# Designing a minibinder against a Ppx/GppA phosphatase domain

The target is the Ppx/GppA phosphatase N-terminal domain-containing protein from an Armatimonadota bacterium.

Target sequence: MRVGVIDIGSNSVLLLVGERVESGWRILIDTARITRLGEGFSAEQRLQPQAIERTLQAIDEYLSICRALKVERVIAVATAVVREARNQEAFVNAVRQRLSASSPAGSTNPPPPPQDAC

Starting binder sequence: MSALERFRRFFREELRRRGLEEEFSDDDFVAIMDEEEVDDDEALEDLAEMVIPALRRRRRRGGREYYFNFQ

Co-folded model of the target and the binder:
């Protein structure tokens, strides 16, 4: 059984993929990408649109890796900056939609409906 | 009990088992999962076990992220 953890931090997003073996876990992927999700946060307590976009793009890449490795279960965990954000619900929902779309039963291709404001 | 609540219970138990309760808490992060896909306690337990090393790698990755950027 292979599981993936996407750790969404204020500065970077980590992917850790493990496979259950007799003696514990074998790590298949251990990688990180700097996304600066918390950029500009403290003044407004809002996740900035560009930071969200960079972070979601990294997550999409990580989920593609998980599909290629036939990872059966994925969880995302997000830091306190997301918990404190006034717009956390929109971000959390966007991540959840991507996790659902990545499952074999729910595989679809439409991007989530977050359009940039003109 | 929801899958997310069962996950958090397993995570707290794993922290206790490893003696990490003062270092980590399930209050320190928002957990996001496809709860319709994950309704198996074995899978939830596996996820809870793997979240711990991911969080610990984040602490080490501060230096490790520097190392990767250095390369």
């Amino acid at each position: 059984m292979r599981v993936g953890v996407i750790d969404i931090g204020s500065n970077s997003v980590l992917l850790l993929v493990g496979e259950r073996v007799e003696s514990g876990w074998r790590i298949l992927i251990d990688t990180a990408r700097i996304t600066r999700l918390g950029e500009g946060f403290s003044a407004e307590q809002r996740l900035q649109p560009q930071a969200i976009e960079r972070t979601l793009q990294a997550i999409d890449e990580y989920l593609s890796i998980c599909r290629a490795l036939k990872v059966e279960r994925v969880i995302a965990v997000a830091t306190a900056v997301v918990r404190e954000a006034r717009n956390q619900e929109a971000f959390v929902n966007a991540v959840r939609q991507r996790l659902s779309a990545s499952s074999p039963a729910g595989s679809t291709n439409p991007p989530p409906p977050p359009q940039d404001a003109c | 009990m929801s899958a997310l609540e069962r996950f958090r219970r397993f995570f707290r138990e794993e922290l206790r088992r490893r003696g990490l309760e003062e270092e980590f808490s399930d209050d320190d992060f928002v957990a996001i999962m496809d709860e319709e896909e994950v309704d198996d306690d074995e899978a939830l337990e596996d996820l809870a076990e793997m979240v711990i090393p991911a969080l610990r790698r984040r602490r080490r990755r501060g230096g490790r992220e520097y190392y990767f950027n250095f390369q």

All structures and binding effects described here are computed predictions rather than laboratory measurements.

## Round 1: Y66H

What happens when a loop tyrosine near the binder's C-terminus becomes histidine? Y66H is predicted to improve binding and is carried forward. Neither side chain makes lasting contact with the target, so the contacts do not explain the gain.

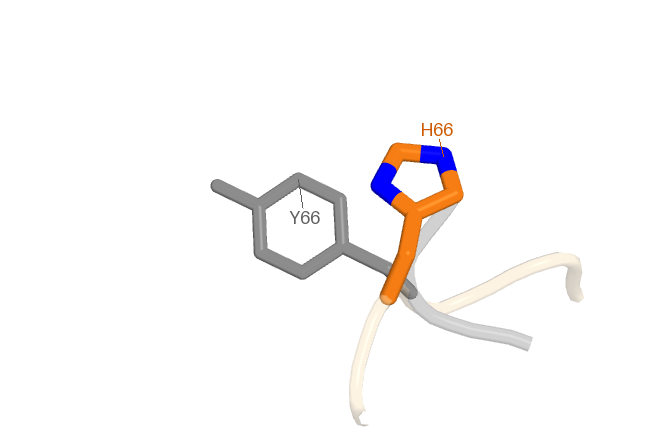
Y66H, with no target residue near enough to draw; close-ups show old side chains in gray, new ones in orange and target residues in blue. Throughout, dashed lines are the polar contacts of just the one model drawn; a bond that most other predictions lack is treated as absent in the text.

## Round 2: E37K/A43S/D46A

How does the binder respond to a charge reversal in a loop and two swaps in its second helix? Predicted binding is about the same, and the swaps are dropped. K37 hydrogen-bonds to the backbone of target S100, and S43 to target R73, while A46 gives up the salt bridge to target R20. These changes may offset each other, or each may matter little.

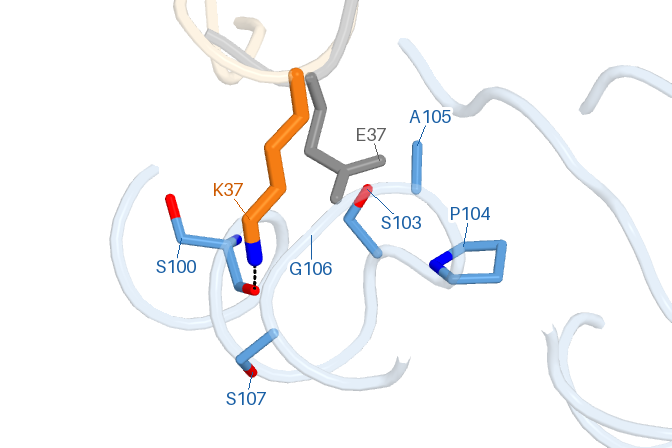
E37K beside target S100, S103, A105 and their neighbors.

## Round 3: E37H/V51I/R58K

What about a loop histidine with two conservative swaps in the second helix? The modelled interaction gets much weaker, and all three are discarded. The binder can no longer be placed reliably, so the new contacts are unknown. Previously, E37 touched target S103 and A105, V51 lay against target V5 and V77, and R58 formed a salt bridge with target D7 plus hydrogen bonds to the target backbone. Lysine may be unable to reproduce arginine's network, but no single swap can be blamed.

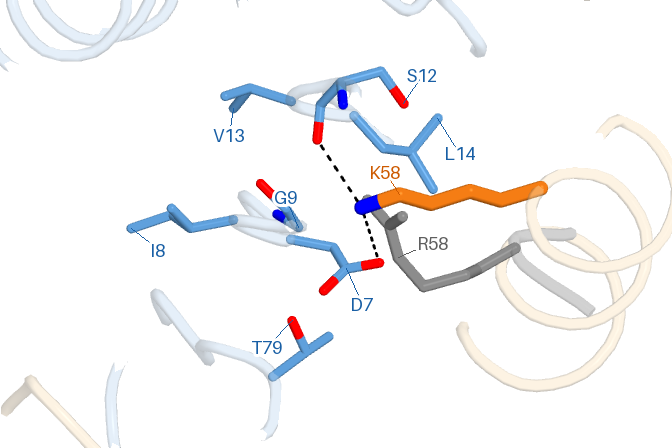
R58K with target D7, S12, L14 and nearby residues.

## Round 4: V30F/M33V/M50L

What follows from exchanging hydrophobic residues in the strand, the loop after it and the second helix? The modelled interface deteriorates sharply, and the set is dropped. F30 reaches target V92, V33 still touches target I75, and L50 trades target I27 for V5. Elsewhere, binder R58 loses its hydrogen bonds to the backbone of target D7 and S12. The new shapes may shift how the binder sits, though the cause is not isolated.

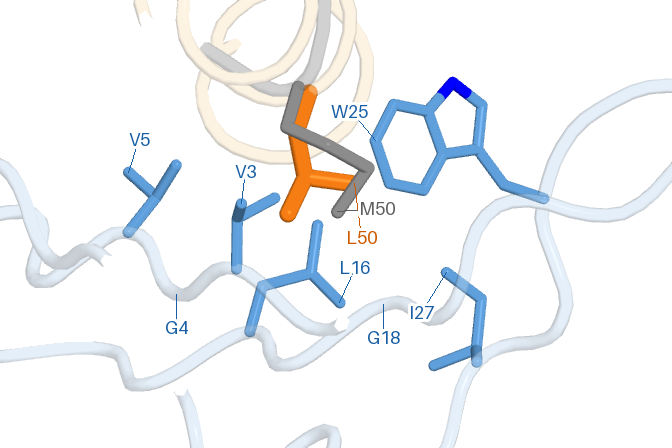
M50L among target V3, V5, L16, G18, W25 and I27.

## Round 5: V30I

What does one extra carbon on the binder's strand do? Predicted binding hardly changes, so valine stays. I30 keeps the backbone pairing with target A78 and the contact with R83, and extends to target V82 and V92. Touching more residues does not by itself make a better design.

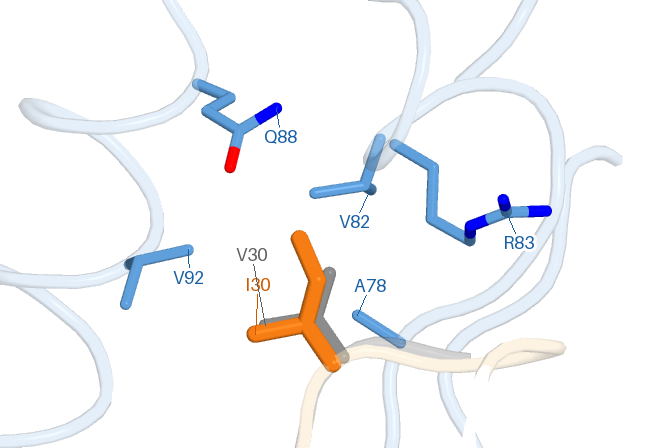
V30I near target A78, V82, R83, Q88 and V92.

## Round 6: D27S

What if a loop aspartate before the strand becomes serine? The modelled interaction holds steady, and the swap is not kept. Both residues hydrogen-bond to target R83 through their backbone, which probably explains why the side chain can change.

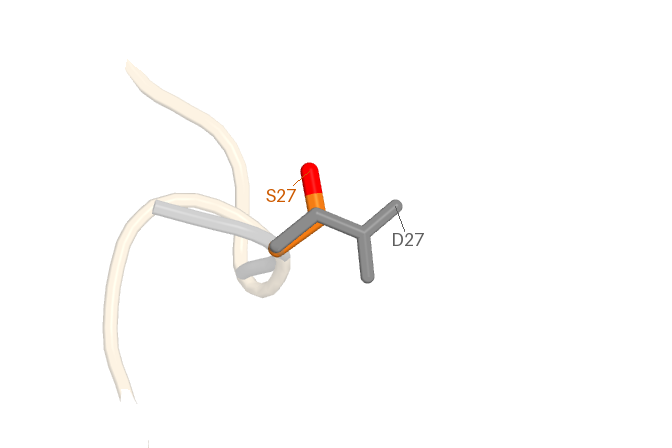
D27S, with no target residue close enough to be drawn.

## Round 7: V38I/P53E/E65D

How do two loop swaps fare alongside the replacement of a proline in the second helix? Together they are expected to help, and all three join the best design so far. I38 rests against target R73 and E53 against target L16, as their predecessors did, while D65 has no stable partner. Binder V51 gains contact with target I75. Proline disrupts helical hydrogen bonding, so removing it may let the helix settle, but the credit belongs to the group.

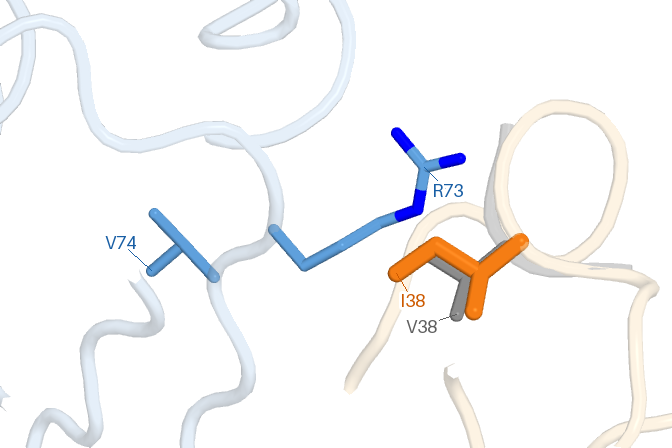
V38I beside target R73 and V74.

## Round 8: F29M/V30A/F68P

What comes of changing two residues at the start of the strand and one in the tail? The combination is predicted to impair binding and is discarded. M29 still touches target V77, and position 68 has no lasting contact either way. A30 keeps its backbone pairing with target A78 but loses contact with R83. That lost packing is a plausible cause, although the other swaps may contribute.

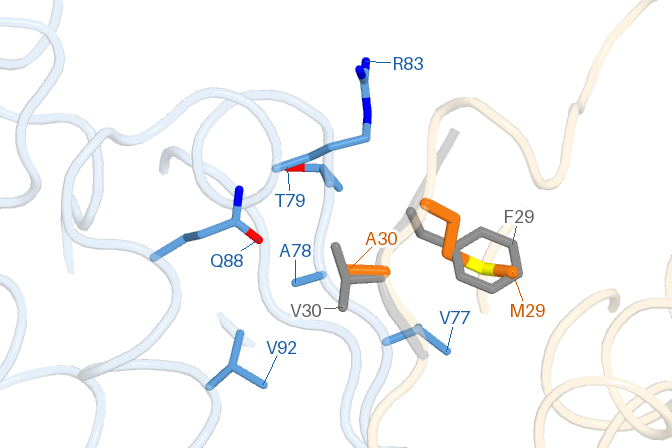
V30A and F29M near target V77, A78 and R83.

## Round 9: V30I/M33F/E37K

What happens when two earlier swaps return with a phenylalanine just after the strand? The modelled interaction gets stronger, and all three are carried forward. I30 adds contacts with target Q88 and V92, F33 takes over methionine's place against target I75, and K37 meets target A105 where glutamate only grazed the surface. It is tempting to credit F33, since V30I and E37K appeared in neutral rounds. However, the surrounding design has changed, and M33F is never tested alone.

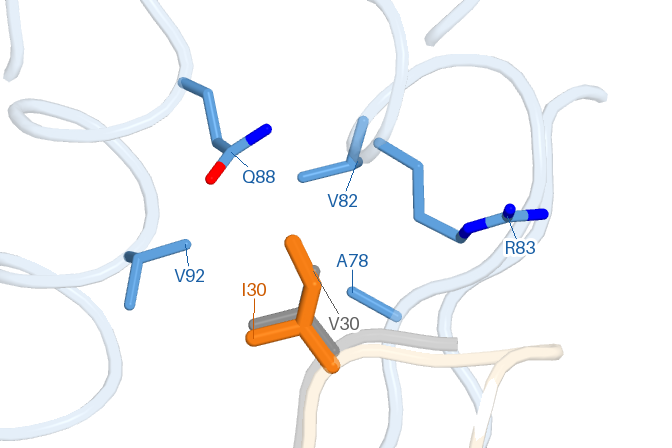
V30I with target A78, V82, R83, Q88 and V92.

## Round 10: D46W/L47A/E53I

How does the second helix take two hydrophobic residues in place of acids, plus a shortened leucine? The modelled interface is neither better nor worse, and the set is dropped. W46 lies against target M1, R20 and W25 but cannot form aspartate's salt bridge. A47 still reaches target I75, and I53 adds target W25 to its contact with L16. New nonpolar contact may compensate for what is lost.

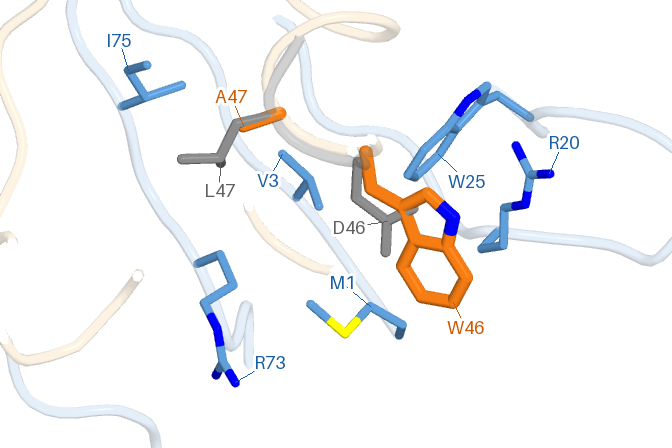
D46W and L47A near target M1, R20, W25 and I75.

## Round 11: K37A/E53I/A54V

What if the loop lysine is trimmed while two helix positions become branched and hydrophobic? Predicted binding stays level, and nothing is kept. A37 only brushes target S103 and A105, and I53 touches target W25 instead of L16. V54 keeps alanine's contact with target V5 and adds D7 and L16. There appears to be room for valine, with no net benefit in this combination.

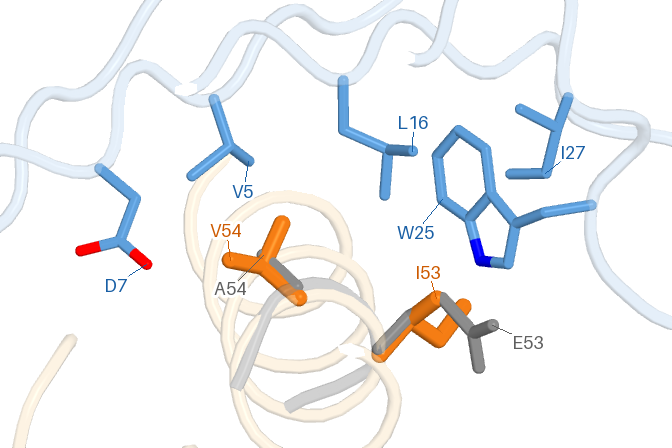
A54V and E53I with target V5, D7, L16, W25 and I27.

## Round 12: I32E

What does a negative charge on the binder's strand do? I32E is expected to hurt, so isoleucine stays. I32 nestles among target A76, V92, V95, R96 and L99. Glutamate preserves the backbone pairing with A76 and forms a salt bridge with R96, but of the nonpolar side-chain contacts it retains only V92. Binder I30 and D34 also lose contacts. The salt bridge apparently cannot repay the cost of putting a charge in a largely hydrophobic pocket.

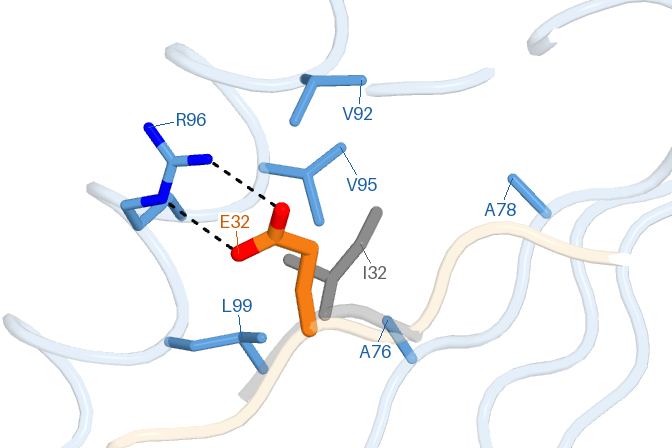
I32E among target A76, A78, V92, V95, R96 and L99.

## Round 13: D46R

And if an acid in the second helix turns basic? The modelled interaction is essentially unchanged, and the swap is set aside. R46 replaces the salt bridge to target R20 with a like-charge neighbor, yet lies along target M1, R20 and W25. Together with the alanine and tryptophan variants, this suggests that the salt bridge is dispensable.

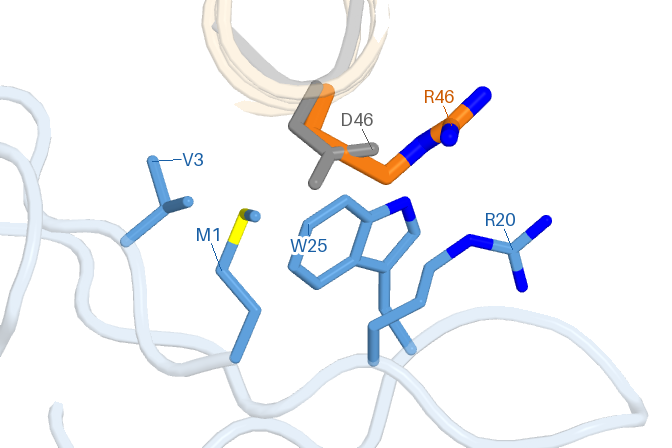
D46R beside target M1, V3, R20 and W25.

## Round 14: E49F

What about an aromatic ring one helical turn further along? E49F has little predicted effect and is not kept. Glutamate's salt bridge with target R20 and hydrogen bond to W25 give way to ring contact with W25. Binder R58 gains hydrogen bonds, while M50, E53 and R57 lose some packing. This site seems to accept either polar or aromatic contact.

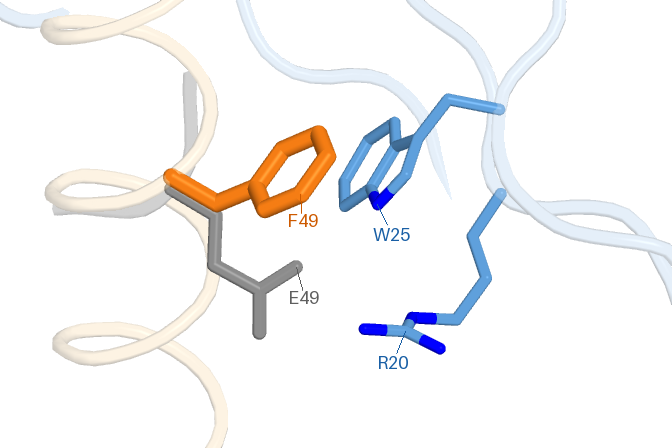
E49F beside target R20 and W25.

## Round 15: D28N

What happens when a loop aspartate just before the strand becomes its neutral amide? Predicted binding remains comparable, and aspartate stays. Both residues only skim target A78, T79 and R83, so the charge probably contributes little.

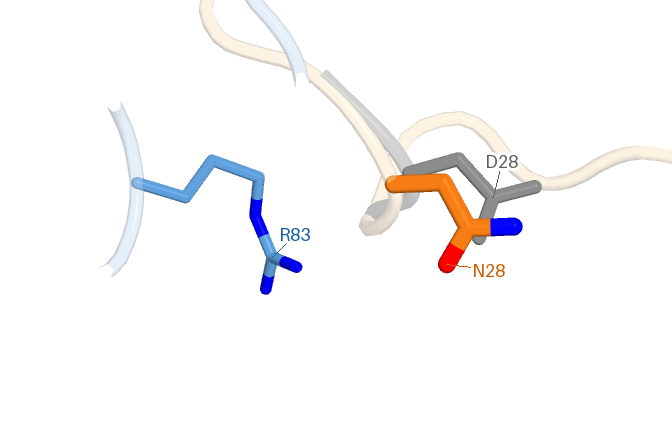
D28N near target R83.

## Round 16: D46E/L47F/E53V

How does the second helix fare with a longer acid, an aromatic ring and a valine? The modelled interface comes out about even, and the set is dropped. E46 forms salt bridges with target R20 and R73, F47 spreads from target I75 onto V3, R73 and V74, and V53 stays against target L16. The contacts do not explain why these additions bring no gain.

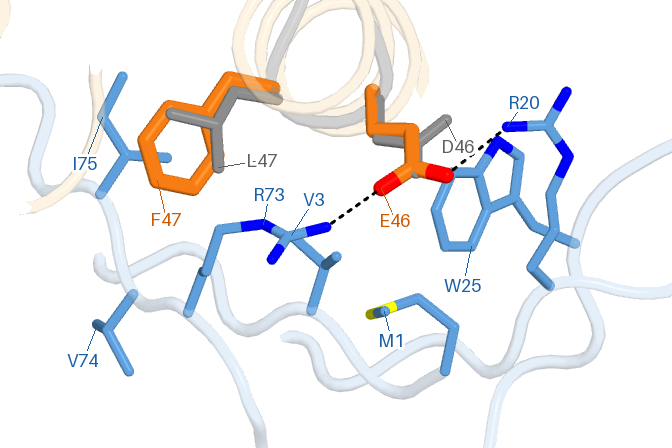
D46E and L47F with target V3, R20, W25, R73, V74 and I75.

## Round 17: L55K

What does a lysine in place of a leucine late in the second helix do? It is expected to make little difference and is not adopted. K55 forms a salt bridge with target D7, which leucine only grazed, while binder I30 loses contact with target Q88 and V92. Binder R58 already pairs with D7, so another positive partner may add little.

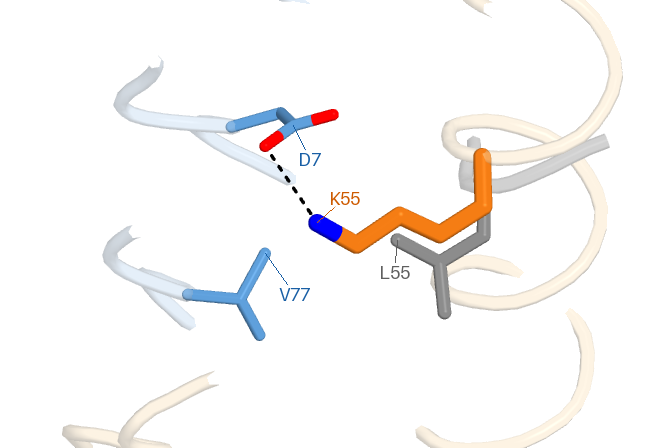
L55K near target D7 and V77.

## Round 18: I30T/I32W/R58V

What results from threonine and tryptophan on the strand, with valine replacing a helix arginine? The trio is predicted to impair binding severely and is discarded. T30 keeps its backbone pairing but loses target R83, Q88 and V92. W32 retains isoleucine's contacts and adds target V77 and A78, though its bulk may strain the fit. V58 cannot form the salt bridge with target D7. Any of these could contribute.

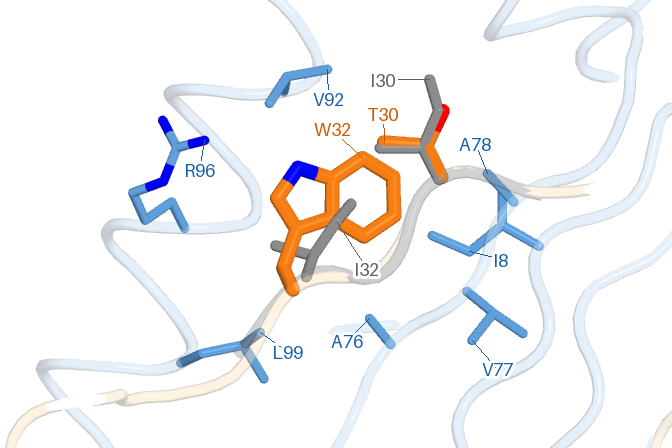
I32W and I30T among target A76, V77, A78, V92, R96 and L99.

## What this target wants from a binder

The best design overall comes from round 9 and carries V30I/M33F/E37K/V38I/P53E/E65D/Y66H. Its interface is modelled with confidence, and it is predicted to bind far better than the starting design.

Final binder sequence: MSALERFRRFFREELRRRGLEEEFSDDDFIAIFDEEKIDDDEALEDLAEMVIEALRRRRRRGGRDHYFNFQ

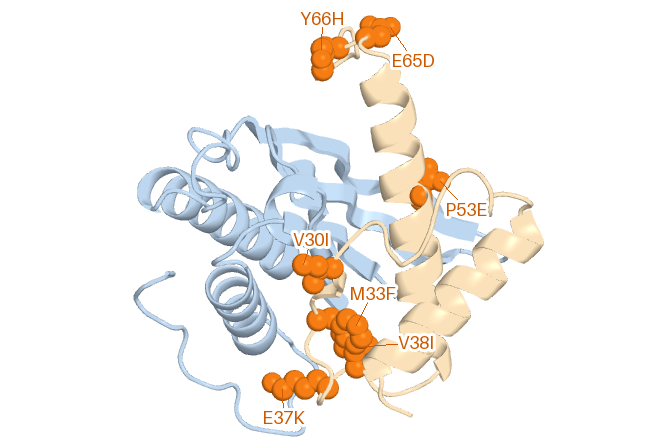
The final complex, with the target in pale blue, the binder in pale orange and side chains that differ from the start as orange spheres.

The predictions favor a short binder strand whose positions 30 and 32 pair with the backbone of target A78 and A76. Isoleucine suits position 32, facing target V92, V95 and L99, and valine or isoleucine suits position 30. The evidence is clearest against glutamate at 32. Alanine, threonine or phenylalanine at 30 and tryptophan at 32 appear only in combinations predicted to weaken binding.

Around the strand, the favored design covers the target's sheet with hydrophobic side chains: binder F7, F29, F33, L47 and V51 over target I75 and V77, and binder M50 against target V3, L16 and W25. It has no proline at 53. Further along the helix, binder R58 pairs with target D7, and binder R57 and R61 with target D30. Arginine at 58 looks worth keeping, since both sets that replaced it fared far worse in the models, although neither isolates it.

The predictions are tolerant at binder positions 27, 28, 46, 49 and 55, where adding or removing a charge changes little. They favor preserving the strand's hydrophobic fit and the helix's arginines over collecting extra salt bridges.